Biochemist: The target is the nascent polypeptide-associated complex protein of Methanosarcina acetivorans: MGGRGMNPAKMKQMMKQMGIDVKELKDVKEVIIKTADSNIVIENANVTIMTVQGSETYQIVGDAKEVPKSLEIPADDIKLVMEQTGVSEEEARNALKNSNGDLAEAIVALSSA

The starting binder is a nanobody, numbered sequentially along its chain: QVQLVETGGGLVQPGGSLRLSCTASGFTFSGYFMNWVRQAPGKGLEWLSLIEPLGDVTSYADSVKGRFTISRDNAKNTLYLQMNSLQPDDTAVYFCARLSLDNLLNGDDPFDHWGQGTQVTVSS

Predicted complex (target, then binder):
């Protein structure tokens, strides 16, 4: 239908008239988009930058994964598990990690061993 | 399948106005730069205007700057061209065209999809 490609000379003229600049960022290993609740990590990203009148637009193509924020275990909870079970700090920390921060579950797991 | 369909063309007297619409389907419209391009009888393609995906930035060819306004409504998947102060040399088929960043980077035709066009005739 209409809208076949242009010859190279007309394309070059049109791109000049459009006033755009385009470039590829080479060797991008990852892009990290930090949000309040999680990070989006895009590995092996192909990144293209288009500039129009000083405004930059980034196109990002790659394998995106959403990575939740790390579980943070309170020091007081670790101490409580140590006091209740007699285990080391590392053992208490690991039990709490395996129990997703649940004190009672961690204590039970350590007491039954 | 990507589809672009232009409407709103017609016959108008010199000094008149028309508003063209381009309805998009088959792709995420809000993710693309969109363009208006025209072809006058017996002439090559002439780029007129582009608009960023979110509509914040526009650019115009000198031949239409100040007379034409590109806009978009992403909720309706629709691109617009408001044409004012039309003159006989604005007579052409008007196309909407989707910009391909990959094609631009590779030195290829910057437009990977076109509508069928709508005729605008400016005559007394």
């Amino acid at each position: 239908m209409g809208g076949r490609g242009m010859n190279p000379a007309k394309m070059k003229q049109m791109m000049k008239q459009m006033g755009i600049d385009v470039k590829e960022l080479k060797d991008v290993k990852e892009v990290i988009i930090k949000t309040a609740d999680s990070n989006i990590v895009i590995e092996n990203a192909n990144v293209t930058i288009m500039t129009v009148q000083g405004s930059e637009t980034y196109q990002i193509v790659g394998d995106a994964k959403e990575v939740p924020k790390s579980l943070e275990i309170p020091a007081d909870d670790i101490k409580l598990v140590m006091e209740q079970t007699g285990v080391s700090e590392e053992e208490a920390r690991n039990a709490l990690k395996n129990s997703n921060g649940d004190l009672a579950e961690a204590i039970v797991a350590l007491s039954s061993a | 399948q990507v589809q672009l369909v232009e409407t709103g063309g017609g016959l108008v007297q010199p000094g008149g106005s028309l508003r063209l619409s381009c309805t998009a389907s088959g792709f995420t419209f809000s993710g693309y730069f969109m363009n208006w391009v025209r072809q006058a009888p017996g002439k090559g393609l002439e780029w007129l205007s582009l608009i960023e995906p979110l509509g914040d930035v526009t650019s115009y060819a000198d031949s239409v700057k100040g007379r034409f306004t590109i806009s978009r409504d992403n909720a309706k998947n629709t691109l617009y061209l408001q044409m004012n102060s039309l003159q006989p040399d604005d007579t052409a088929v008007y196309f909407c065209a989707r910009l391909s960043l990959d094609n631009l980077l590779n030195g290829d035709d910057p437009f990977d999809h076109w509508g069928q066009g709508t005729q605008v005739t400016v005559s007394s």

Structural biologist: All the structures and binding effects here are predicted by computation, not measured in a laboratory.

Biochemist: Would D102L+L105K, in the binder's CDR3, strengthen its grip on the target?

Structural biologist: No, predicted binding stays roughly where it was. L105 lies against target V22, K23 and E24, whereas lysine meets target T48. D102 has no steady partner, and leucine only grazes target Q59. The starting design remains the incumbent, the best so far and the base for the next step.

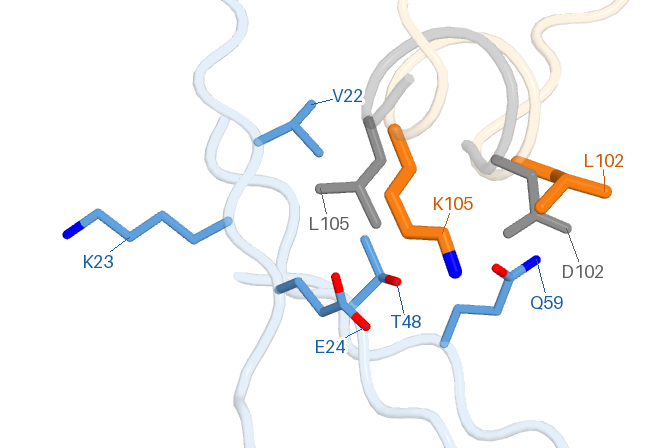
D102L+L105K with target V22, K23, E24, T48 and Q59, showing old side chains in gray, new ones in orange and target residues in blue. Each close-up shows one of several predicted models, with close polar atoms joined by dashes; only those that persist from model to model count as bonds in the text.

Biochemist: Does S59E, in CDR2, make the association less stable?

Structural biologist: No, modelled stability is about the same. Serine only brushes target M18, V52 and Q53, while the longer glutamate rests on target I20 and hydrogen-bonds to Q53. The cost of stripping water from a charge may offset those contacts.

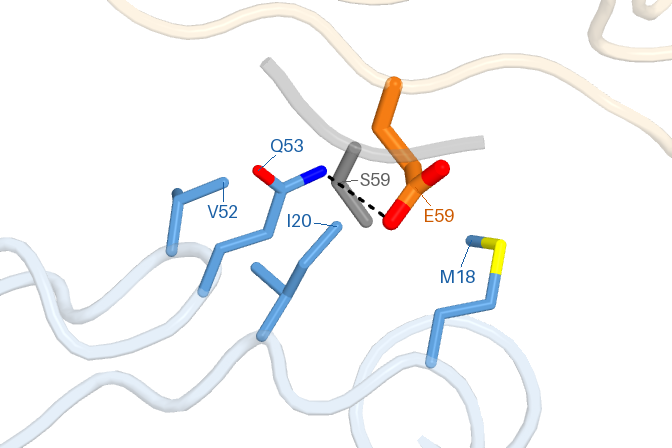
S59E with target M18, I20, V52 and Q53.

Biochemist: What verdict would you give E52M+S59R, both in CDR2?

Structural biologist: Neutral; predicted binding is flat. Methionine trades the hydrogen bond from E52 to target T57 for nonpolar contact with target M50 and V52. Arginine firms up serine's faint contact with target M18, lying against it and hydrogen-bonding to its backbone. Gains and losses may cancel.

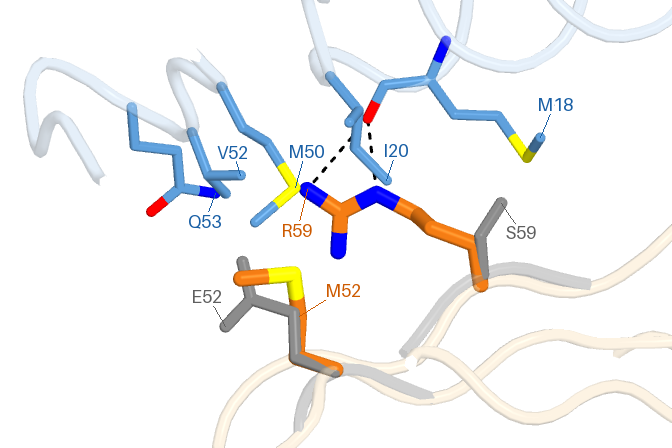
E52M+S59R with target M18, I20, M50, V52 and Q53, the old binder overlaid on the new pose.

Biochemist: In which direction does D102Q, in CDR3, push binding?

Structural biologist: Nowhere; predicted binding stays put. Neither aspartate nor glutamine holds a lasting target contact, which probably explains why removing the charge matters so little.

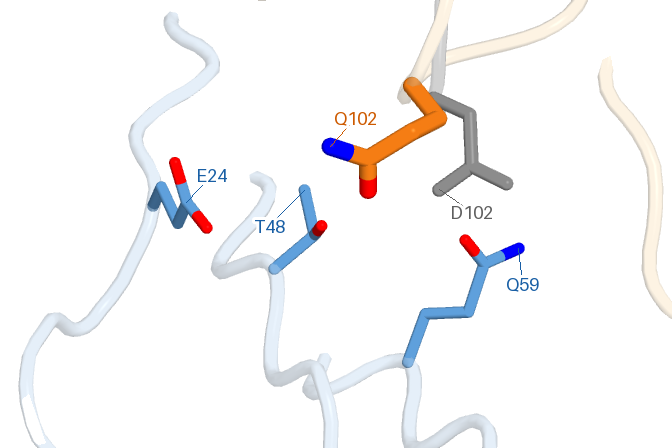
D102Q with target E24, T48 and Q59.

Biochemist: What is the net effect of giving the incumbent L101H+D102G in CDR3?

Structural biologist: No net effect is predicted. L101 leans on target Q59; histidine instead hydrogen-bonds to it through the binder's backbone, and glycine skims it where aspartate had no stable partner. The binder shifts, gaining some contacts and losing others, such as binder F111 with target M6. We still keep the starting design.

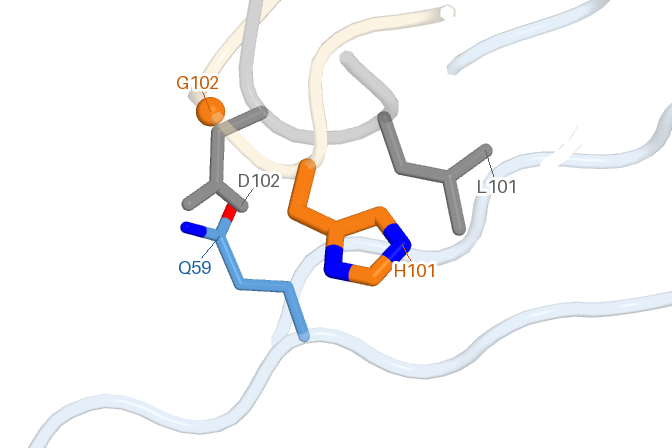
L101H+D102G with target Q59, the old binder overlaid on the new pose.

Biochemist: What does E52N, in CDR2, do to the strength of the complex?

Structural biologist: It strengthens it in the prediction, and this variant becomes the incumbent. Glutamate's hydrogen bond to target T57 dwindles to a light touch from asparagine, while binder V57 gains contact with target S55. Those contacts do not clearly explain the gain. A small neutral residue may fit better, though charge removal alone seems insufficient, since methionine brought no gain alongside S59R.

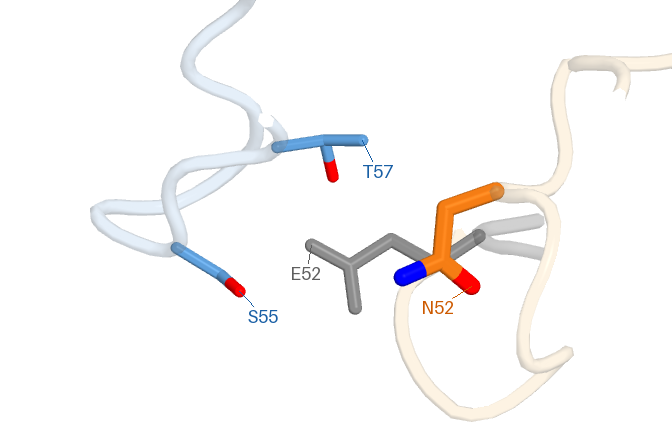
E52N with target S55 and T57.

Biochemist: Would adding S59F+D109K, in CDR2 and CDR3, tighten the grip?

Structural biologist: No, it greatly weakens the predicted grip. In the incumbent, S59 sits against target I20, and D109 grazes target R4, G5, M6 and P8. The variant has no reliable pose. Phenylalanine may crowd its site, or lysine may repel target R4, but this step cannot separate the two.

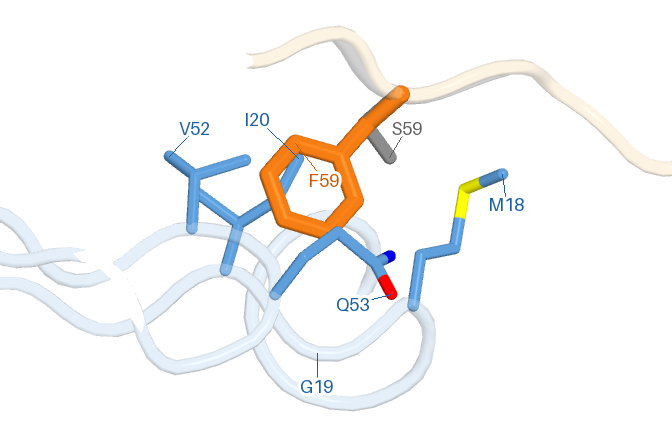
S59F with target M18, I20, V52 and Q53, overlaid on the earlier pose.

Biochemist: Does S59N make the association less stable?

Structural biologist: No, computed stability is about the same. In place of serine's contact with target I20, asparagine hydrogen-bonds to target Q53 and the M18 backbone. The binder shifts, and its framework W47 leaves target M11 and I20 while gaining Q17. The lost nonpolar contacts may balance the new bonds.

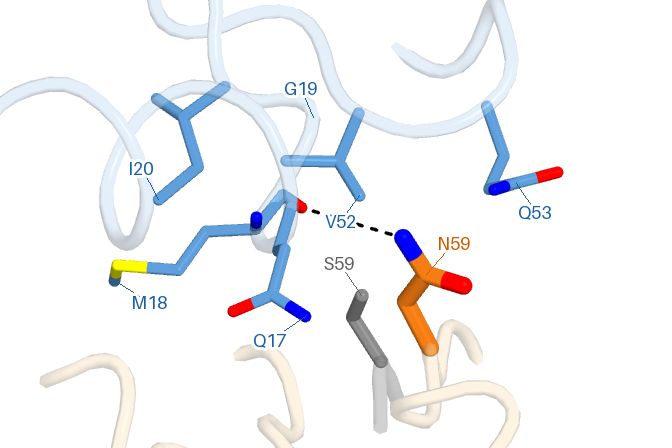
S59N with target Q17, M18, I20 and Q53.

Biochemist: What is your verdict on L50Y, in CDR2?

Structural biologist: Unfavourable; predicted binding falls sharply. Leucine makes a nonpolar contact with target V52, and with tyrosine the binder cannot be placed confidently. A rigid ring with a polar tip is probably too much for that space.

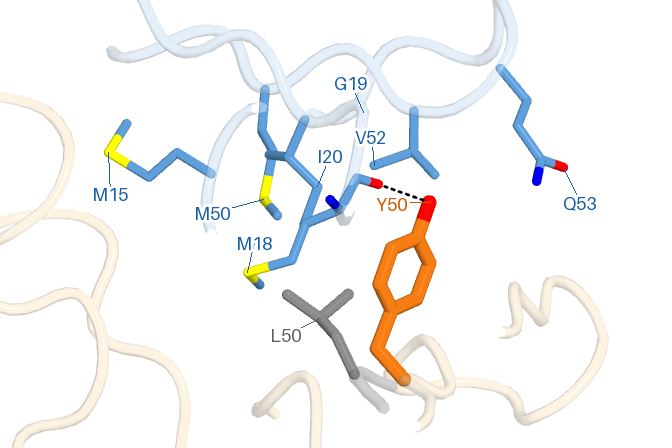
L50Y with target M18, I20, M50 and V52.

Biochemist: Which way does L104E, in CDR3, push binding?

Structural biologist: Steeply downward, by the prediction. Leucine nestles against target K12, M15 and V22, while the glutamate variant finds no dependable pose. Despite the nearby lysine, this patch seems to need a nonpolar partner, and burying a carboxylate there would be costly.

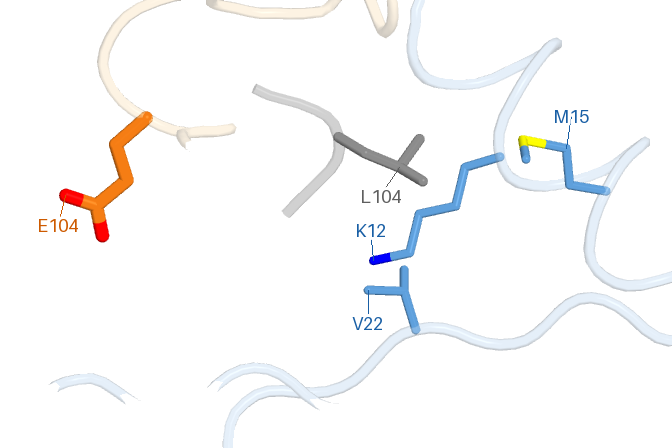
L104E with target K12, M15 and V22, overlaid on the earlier pose.

Biochemist: What is the net effect of V57L+L105D, in CDR2 and CDR3?

Structural biologist: A large net loss in predicted binding. V57 touches target V52 and S55, and L105 covers target V22, K23, E24 and T48; the variant's placement is too uncertain to describe. Aspartate offers less nonpolar surface and may repel E24, but either substitution could be responsible.

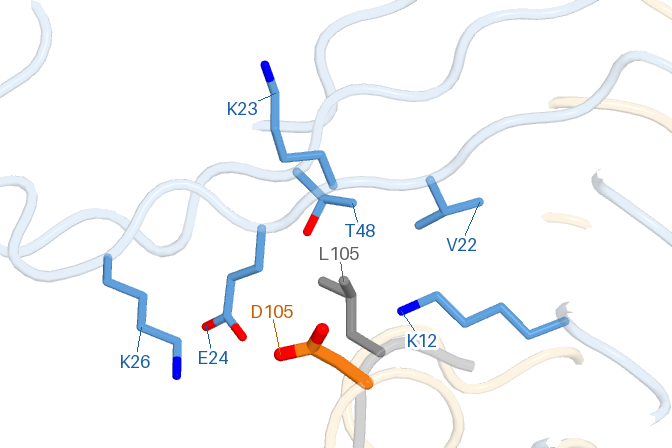
L105D, from V57L+L105D, with target V22, K23, E24 and T48.

Biochemist: What does L105D alone do to the strength of the complex?

Structural biologist: It greatly weakens the modelled complex. Again, no trustworthy pose replaces the one with leucine on target V22, K23, E24 and T48. Aspartate is therefore enough to cause the loss, leaving V57L unresolved. Lysine was tolerated alongside D102L, so I suspect the short, negative side chain more than charge in general.

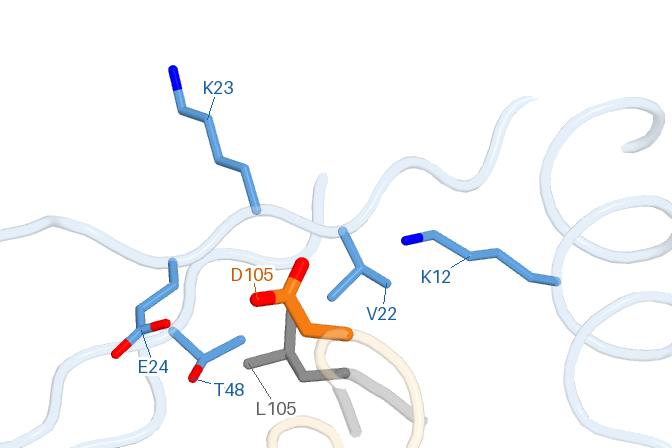
L105D with target K12, V22, K23, E24 and T48.

Biochemist: Would L50V+L101W, in CDR2 and CDR3, strengthen the grip?

Structural biologist: No, predicted binding stays about level. Valine meets target I20 where leucine met V52. Tryptophan keeps the contacts of L101 with target T48, M50 and Q59, and adds I49 and T57. This strand surface apparently has room for a large ring, though the pair gains nothing from the wider coverage.

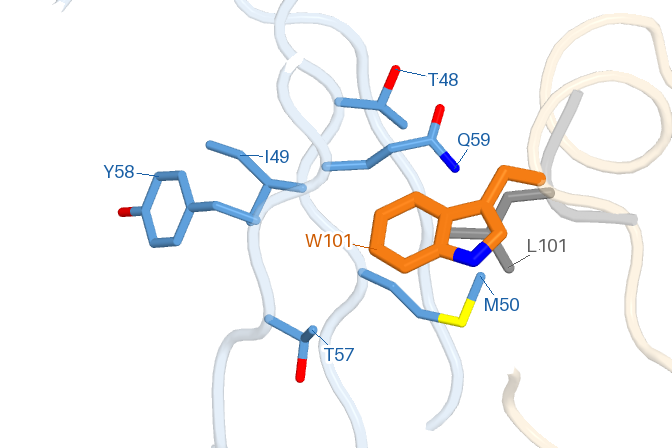
L101W with target T48, I49, M50, T57 and Q59.

Biochemist: Does L105D+D109L, both in CDR3, make the association less stable?

Structural biologist: Yes, the predicted association becomes less stable. Aspartate gives up leucine's hold on target V22, K23, E24 and T48 and finds no steady replacement. L109 grazes target M11 instead of the region around G5. The binder shifts, and its W47 loses target M11 and I20. The incumbent still carries only E52N.

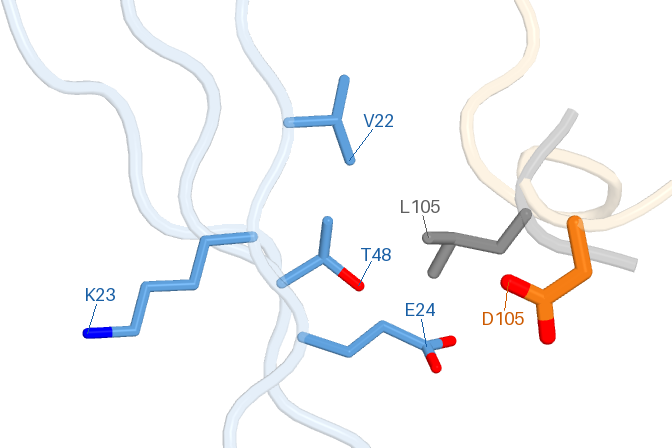
L105D, from L105D+D109L, with target V22, K23, E24 and T48.

Biochemist: What verdict would you give D109E+P110G, in CDR3?

Structural biologist: Favourable; predicted binding rises greatly, and both substitutions join E52N in the incumbent. Where aspartate only brushed the target's N-terminal region, glutamate rests on target G5 and hydrogen-bonds to its backbone. Proline lay against target P8 and M11, while glycine just skims M11. Elsewhere, binder W47 gains target M15 and binder L104 gains target M50, though some contacts go. Glutamate's reach and glycine's flexibility may let the loop settle better, but neither is tested alone.

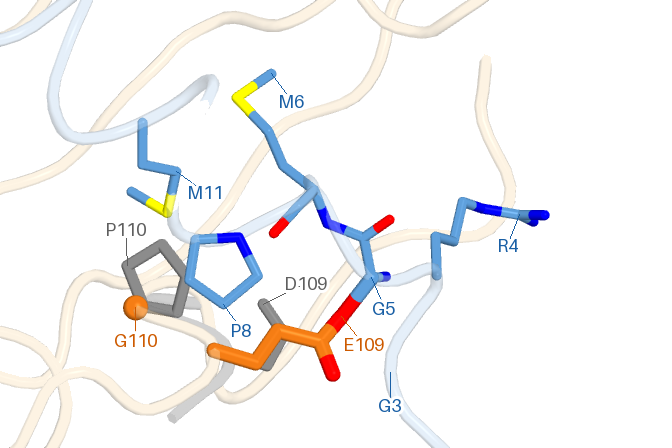
D109E+P110G with target R4, G5, M6, P8 and M11.

Biochemist: In which direction does S59G+L104Q, in CDR2 and CDR3, push binding?

Structural biologist: Far downward, in the prediction. S59 now hydrogen-bonds to target Q53 and the M18 backbone, and L104 sits among target M11, M15, V22 and M50. The variant has no convincing pose. Glycine removes the hydroxyl, and glutamine brings a polar amide to a greasy patch. The latter echoes L104E, though both substitutions may contribute.

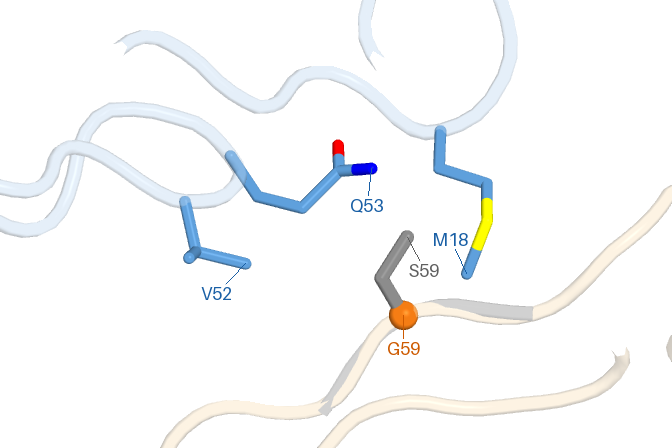
S59G with target M18, V52 and Q53, overlaid on the earlier pose.

Biochemist: What is the net effect of L105W, in CDR3?

Structural biologist: A large net loss in computed binding. Leucine lies on target V22, K23 and E24, whereas tryptophan moves onto target T48 to M50 and T57 to Q59. The binder shifts, its F33 losing target M50 and T57 and its W47 losing target M11. The ring seems to win its broad contact at the expense of the surrounding interface.

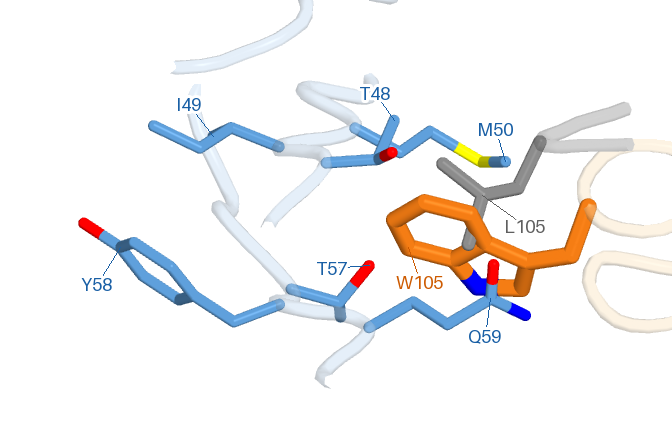
L105W with target T48, M50, T57 and Q59, the old binder overlaid on the new pose.

Biochemist: Which design comes out best overall?

Structural biologist: E52N+D109E+P110G is predicted to bind far better than the start, with moderate confidence in its interface. Its sequence is: QVQLVETGGGLVQPGGSLRLSCTASGFTFSGYFMNWVRQAPGKGLEWLSLINPLGDVTSYADSVKGRFTISRDNAKNTLYLQMNSLQPDDTAVYFCARLSLDNLLNGDEGFDHWGQGTQVTVSS

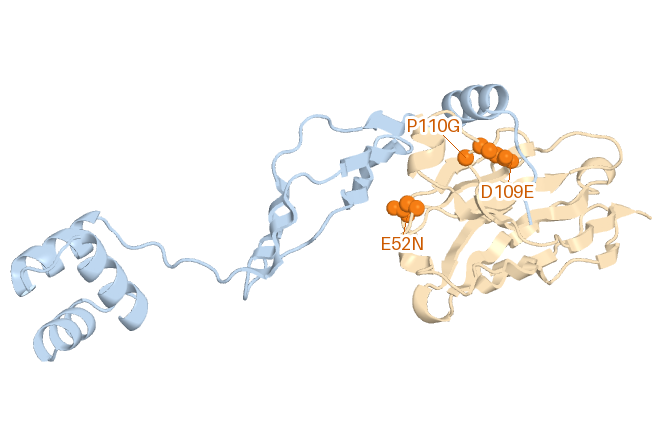
The whole final complex, with the target pale blue, the binder pale orange and E52N+D109E+P110G as orange spheres.

Biochemist: What does this target want from a binder?

Structural biologist: The predictions favour nonpolar cover for its methionine-rich helical region and neighbouring strands. Binder W47 and F111 cover methionines near the target's N-terminus, and binder F33 meets target M50 and T57, although these positions go untested. Leucine suits binder position 104, which bridges helix and strands, and 105, along target V22 to E24. Position 50 appears to need a modest aliphatic side chain, while 101 tolerates rings.

Around that core, the predictions favour asparagine at binder position 52, and glutamate at 109, reaching the target G5 backbone, together with glycine at 110. Position 59 accepts several hydrogen-bonding side chains, and 102 is permissive in the starting design. They argue against acidic residues at 104 or 105, tyrosine at 50 and tryptophan at 105. Extra contacts alone are a poor guide to predicted binding, especially when they come at the cost of existing ones.